Minibinder design against V-type ATPase subunit F

Target, V-type H+-transporting ATPase subunit F: MRIVAIGSRVFTTSFQLGGVEGLKVDISLEALTEINKLIEKNDVGLILLSDDIAKDIQKKLIEIRAKTPIPLIFELPTPGSKKKKIDYRALFNQSLGV

Starting minibinder, 87 residues: SIAKFRLLAFLLRMIAKGNKKKIKELKKEVGEEEEDMFEHIEDTYQEIKDLLEELEDGDDDILIEIVKKILDLVYDIADLVVVLENN

Modelled complex:
């Protein structure tokens, strides 16, 4: 099972250097297309999605999480943005479900 | 669910295993000026491995700590990526 990071070049490069495969996207519609492809291929266990991309497709992400238990989806801040505090408990609960 | 817990734990173990090569390559590119940061990165990797050895099924607090440390690590790496791009 694979881990795939989806986001801007800085987002994907940072995760690639951490050992995670990256898919660069410029807009939220591209991200949704790639997520649906990854779900269909069924070989990805975790998607790391930049939050600037995720904010525009929240309704679709809710639907995907409800219908598709795998892959897990983490919505994460883009590196270099203003320092955001990550609520790690909320991230865990959102991604692992109930 | 315990199945999702175990999947995440497995994937985080994969991340912890694969990072050393890429960090070595990054260190070579950035140079020794950032040695304190690379020492911190190495220490964080060791902390992640130690937590993974302690992890038991259903121990959400330890799994969340591992996620936190992996993300802290990636954001530290991102700072180095920004340094490279500005040089």
């Amino acid at each position: 099972m694979r881990i795939v990071a989806i986001g801007s070049r800085v987002f994907t490069t940072s995760f690639q250097l951490g050992g995670v495969e990256g898919l660069k996207v410029d807009i939220s519609l591209e991200a949704l297309t790639e997520i649906n492809k990854l779900i269909e291929k069924n070989d990805v266990g975790l998607i790391l999605l930049s939050d600037d991309i995720a904010k525009d497709i929240q309704k679709k992400l809710i639907e995907i999480r409800a219908k598709t238990p795998i892959p897990l989806i983490f919505e994460l801040p883009t590196p270099g943005s203003k320092k955001k505090k990550i609520d790690y408990r909320a991230l865990f609960n959102q991604s692992l479900g109930v | 669910s315990i199945a999702k817990f175990r999947l995440l734990a497995f994937l985080l173990r994969m991340i912890a295993k694969g990072n050393k090569k890429k960090i070595k390559e990054l260190k070579k590119e950035v140079g020794e000026e950032e040695e304190d940061m690379f020492e911190h990165i190495e220490d964080t990797y060791q902390e992640i491995k130690d937590l993974l050895e302690e992890l038991e099924d259903g121990d959400d607090d330890i799994l969340i700590e591992i996620v936190k440390k992996i993300l802290d690590l990636v954001y530290d790496i991102a700072d180095l990526v920004v340094v490279l791009e500005n040089n």

The site is largely hydrophobic. Binder helix 1 lies across the target's strand residues Ile3, Leu46, Leu72 and Phe74. Binder helix 3 runs from the target's Tyr88, Arg89 and Phe92, past the loop at Pro77 and Pro79, to the helix bearing Phe15 and Leu17. All structures and binding effects here are computed, and none is measured. Each mutant is built on the incumbent, the best design so far.

Mutant 1. After L11I and I64A, predicted affinity for the target is much lower. In the incumbent, binder Leu11 in helix 1 rests on target Met1, Ile3, Gly45 and Leu46, and binder Ile64 in helix 3 covers target Tyr88, Arg89 and Phe92. The mutant has no reliable pose. Isoleucine's branch near the backbone and alanine's small size could each spoil this packing.

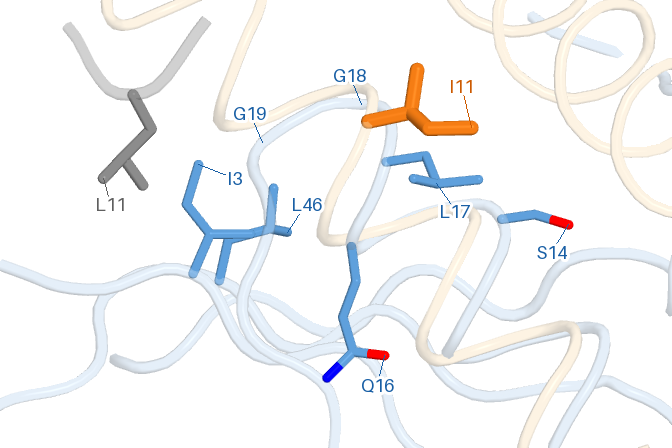
L11I, overlaid on the earlier pose near target Ile3, Leu17 and Leu46, with the old side chain gray, the new one orange and target residues blue. Dashes in these pictures mark polar contacts in a single prediction; the text goes by what most predictions agree on, which may be fewer bonds.

Mutant 2. Carrying D72F and A78P, the modelled complex appears far less stable than the incumbent's. Binder Asp72 normally hydrogen-bonds to target Tyr88, and binder Ala78 touches target Pro79. No convincing pose emerges. Phenylalanine cannot make that bond and proline probably distorts helix 3, but their effects cannot be separated.

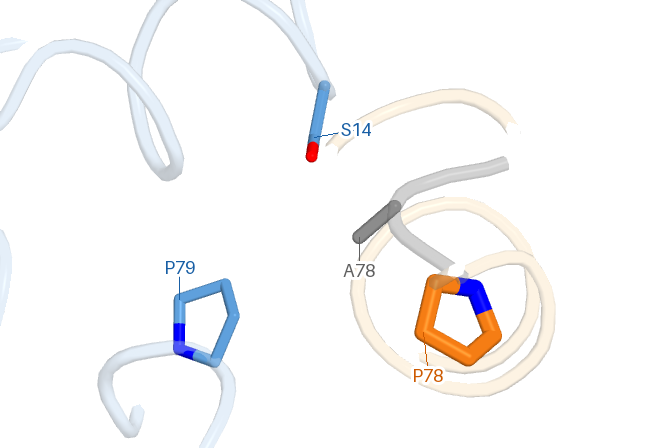
A78P with target Ser14 and Pro79.

Mutant 3. For the A78G variant, predicted affinity stays about level. Losing its methyl group leaves binder position 78 only grazing target Ser14 and Pro79, so alanine's packing on Pro79 seems to contribute little. The starting design remains the incumbent.

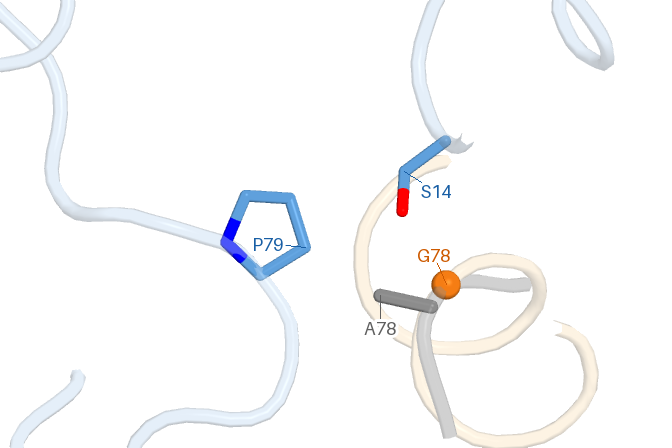
A78G with target Ser14 and Pro79.

Mutant 4. With L11I and K68F, the expected strength of binding shrinks sharply. Binder Leu11 is again reshaped over the target's strands, while a rigid ring replaces binder Lys68, whose flexible chain lies against target Tyr88. Either may fit poorly, but the pose is too uncertain to tell.

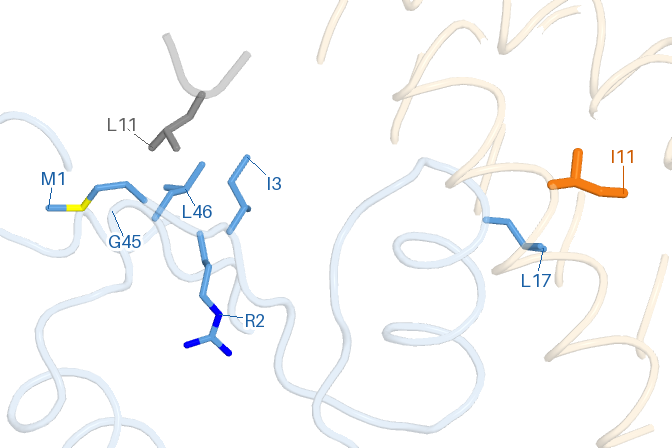
L11I, overlaid on the earlier pose near target Met1, Ile3, Gly45 and Leu46.

Mutant 5. After L7F and L63Y, predicted affinity is much lower. In the incumbent, binder Leu7 meets target Ile70 and binder Leu63 meets target Phe92. Both replacements add aromatic bulk, and the mutant cannot be placed with confidence. Crowding is a possible cause.

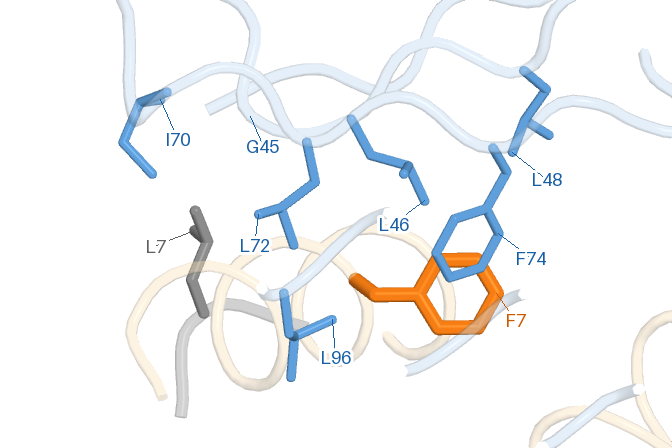
L7F, overlaid on the earlier pose near target Leu46, Ile70, Leu72 and Phe74.

Mutant 6. Carrying L8I and L63A, the computed complex appears far less stable than the incumbent's. Binder Leu8 originally nestles among target Leu72, Phe74, Phe92 and Leu96, with binder Leu63 also against Phe92. No dependable pose is found, perhaps because reshaping one leucine and shortening the other leaves Phe92 poorly covered.

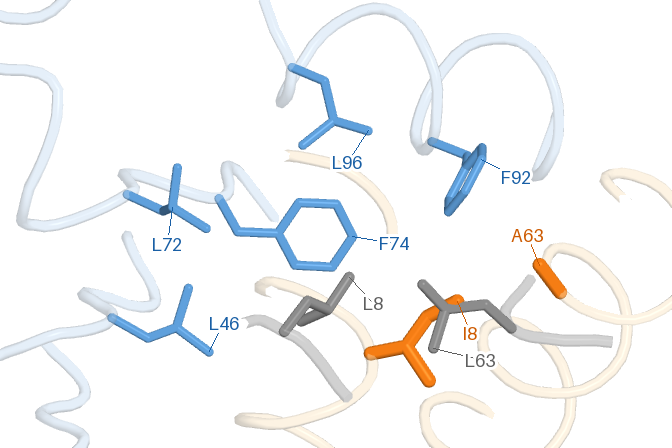
L8I and L63A with target Leu46, Leu72, Phe74, Phe92 and Leu96.

Mutant 7. For the N19L and I70M variant, predicted affinity rises greatly. Binder Leu19 sits on target Gly18 as the asparagine did, offering a nonpolar surface that may suit the exposed glycine better. Binder position 70 has no lasting target contact before or after. Binder Leu7, Leu8 and Leu71 gain target Leu72, Leu46 and Pro77 respectively, while the hydrogen bond from binder Asp72 and the contact of Ala78 with target Pro79 disappear. Neither replacement can be credited alone, and both carry forward in the new incumbent.

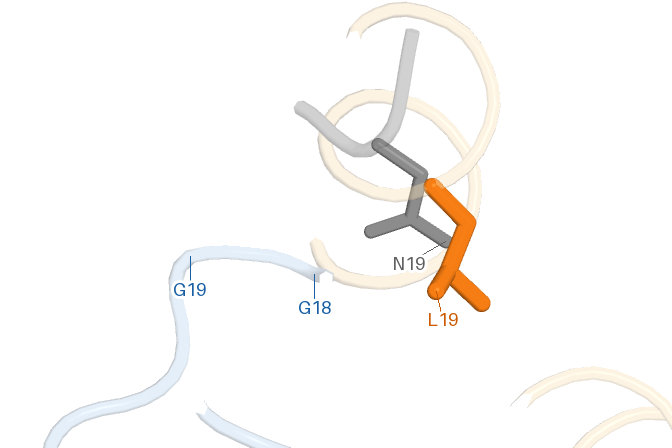
N19L with target Gly18 and Gly19.

Mutant 8. With I77F, the predicted strength of binding shrinks. Binder Phe77 in helix 3 still meets target Leu17, and binder Tyr75 adds packing on target Phe15 and Pro77. However, the contacts just gained by binder Leu7, Leu8 and Leu71 are lost, suggesting that the larger ring shifts the binder's seating.

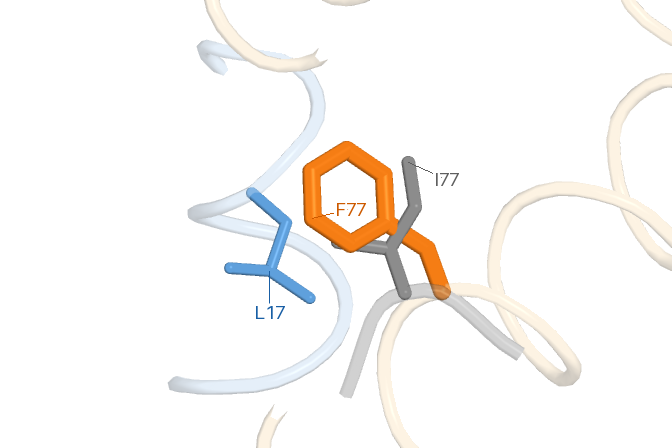
I77F with target Leu17.

Mutant 9. After I77T, predicted affinity is higher. Threonine keeps the binder's contact with target Leu17, and binder Leu19 now reaches that leucine too. Branched like isoleucine but smaller, threonine may let both helices close around it. This mutant becomes the incumbent.

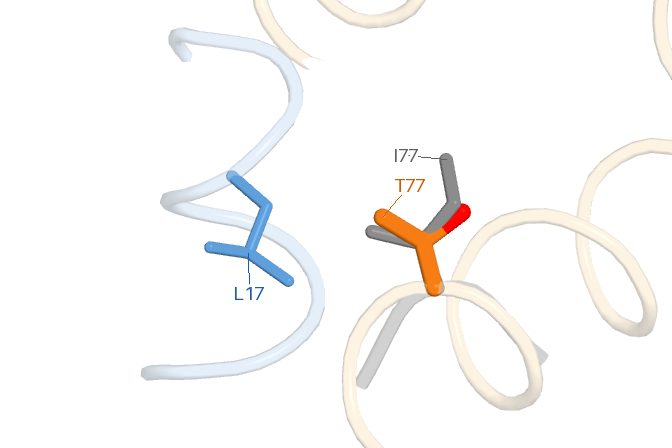
I77T with target Leu17.

Mutant 10. Carrying L8I and D61R, the modelled complex appears far less stable than the incumbent's. Binder Ile8 keeps target Phe74 and adds Leu72, but loses Leu46 and Phe92. Binder Arg61 faces the like-charged target Arg89 and scarcely meets it, forfeiting the salt bridge from Asp61. Binder Asp60 takes up that bridge, apparently without making good the damage.

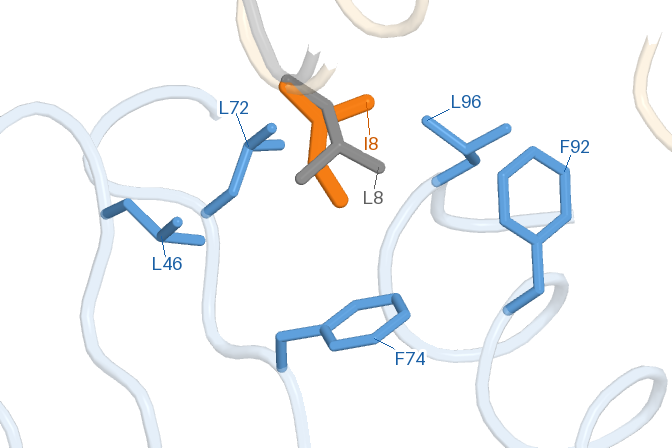
L8I with target Leu46, Leu72, Phe74, Phe92 and Leu96.

Mutant 11. For the Y75L and T77S variant, predicted affinity falls steeply. Binder Tyr75 spans target Ser14, Thr78 and Pro79 and hydrogen-bonds to the backbone of target Pro77, whereas leucine keeps only Pro79. Binder Ser77 merely brushes target Leu17, which binder Leu19 also releases. Both replacements probably remove useful packing.

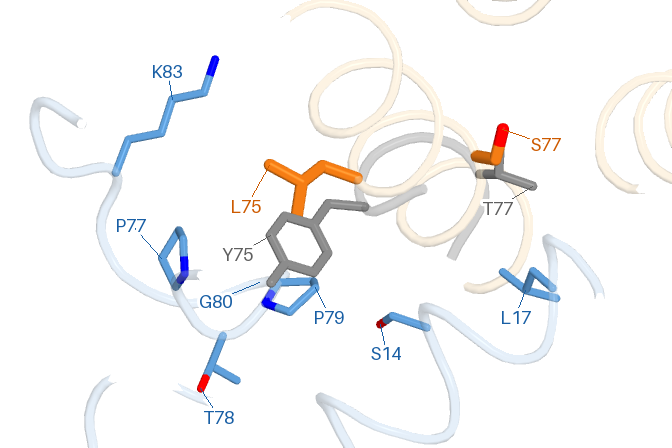
Y75L and T77S with target Ser14, Leu17, Pro77, Thr78 and Pro79.

Mutant 12. With L8V and A78V, the expected strength of binding shrinks markedly. Binder Val8 touches target Phe74 and Leu96 but, like isoleucine, misses Leu46 and Phe92. Binder Val78 adds target Pro79 to alanine's contact with Ser14, while binder Tyr75 loses Ser14. The recurring losses at position 8 suggest that leucine's shape matters, although that position is never changed alone.

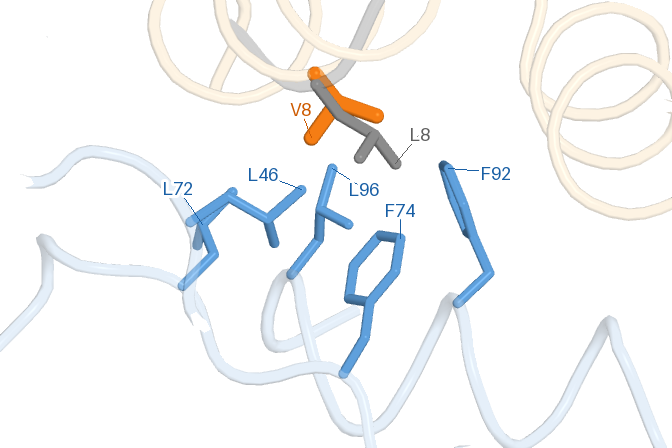
L8V with target Leu46, Leu72, Phe74, Phe92 and Leu96.

Mutant 13. After L11I and A78N, predicted affinity is lower. Binder Ile11 keeps target Ile3 and Leu46 but loses Gly45, and binder Asn78 touches target Ser14 as alanine does. Binder Leu7, Leu8 and Ile15 each shed some packing, though Tyr75 gains target Val10 and Phe11. Isoleucine may seat helix 1 less snugly, consistent with the earlier L11I mutants.

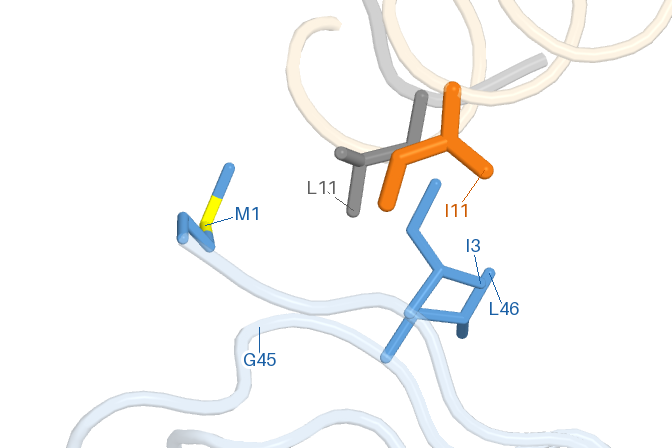
L11I with target Met1, Ile3, Gly45 and Leu46.

Mutant 14. Carrying K22F and Y75K, the computed complex appears far less stable than the incumbent's. Binder Phe22 in helix 1 retains the lysine's contact with target Leu17. Binder Lys75 reaches target Pro79 and Gly80 but gives up Ser14, Thr78 and the backbone hydrogen bond. The resemblance to Y75L points to the missing tyrosine as a likely cause.

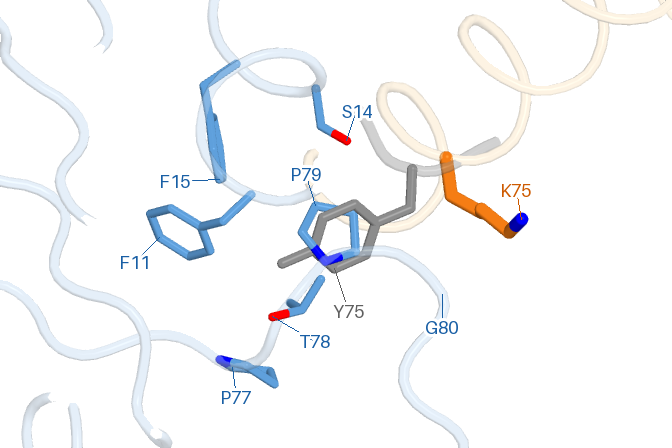
Y75K with target Ser14, Pro77, Thr78, Pro79 and Gly80.

Mutant 15. For the I64W variant, predicted affinity falls. Binder Trp64 meets target Tyr88, Arg89 and Phe92, as isoleucine does, but its neighbors rearrange. Binder Leu8 and Asp60 leave target Phe92, and binder Val67 trades target Phe74 for Phe92. The large ring seems to disturb surrounding packing, despite a new backbone hydrogen bond between binder Ser1 and target Leu96.

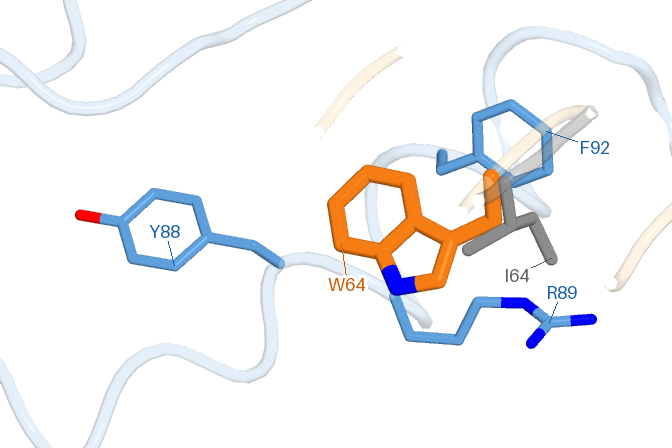
I64W with target Tyr88, Arg89 and Phe92.

Mutant 16. With L52F and L71K, the predicted strength of binding grows. Binder position 52, in helix 2, makes no persistent target contact in either form. Binder Lys71 gives up the leucine's contacts with target Phe15 and Leu76, keeps Pro77 and Tyr88, and adds a hydrogen bond to Tyr88. Binder Tyr75 picks up target Phe15. Lysine's nonpolar stem and polar tip plausibly suit a tyrosine partner, although Phe52 may contribute indirectly. Both replacements are kept.

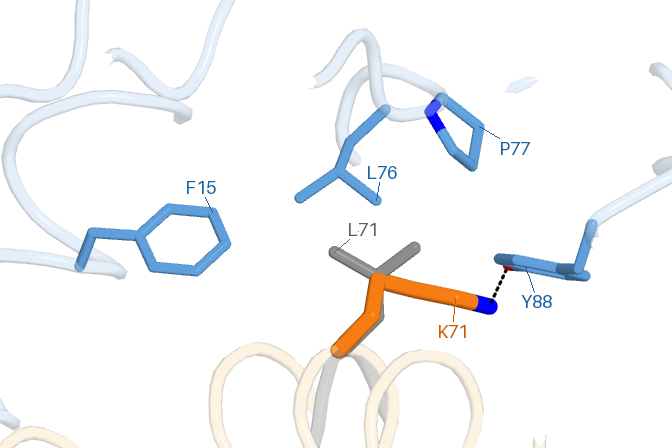
L71K with target Phe15, Leu76, Pro77 and Tyr88.

Mutant 16 is the best design overall. It carries N19L, L52F, I70M, L71K and I77T, has a confidently modelled interface, and is predicted to bind far better than the starting design.

Final sequence: SIAKFRLLAFLLRMIAKGLKKKIKELKKEVGEEEEDMFEHIEDTYQEIKDLFEELEDGDDDILIEIVKKMKDLVYDTADLVVVLENN

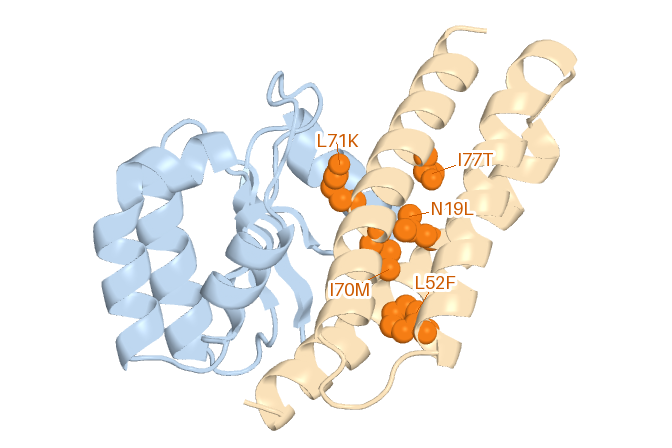
The final complex, with the target pale blue, the binder pale orange and side chains that differ from the start as orange spheres.

Against this target, the predictions favor closely fitted aliphatic side chains on the hydrophobic surface: leucines at binder positions 7, 8 and 11 over the target's strands, and binder Leu63 and Ile64 against target Phe92. Around target Leu17 and Gly18, they favor a compact threonine at binder position 77 and leucine at 19. The favored polar links are binder Asp61 to target Arg89, binder Lys71 to target Tyr88, and binder Tyr75 to the backbone of target Pro77. Binder position 78 can stay small, as alanine or glycine.

The predictions argue against large rings at binder positions 64 and 77. Less certainly, because these replacements come in pairs, they disfavor isoleucine or valine at 8, isoleucine at 11, losing Tyr75, proline in helix 3 and a positive charge opposite target Arg89.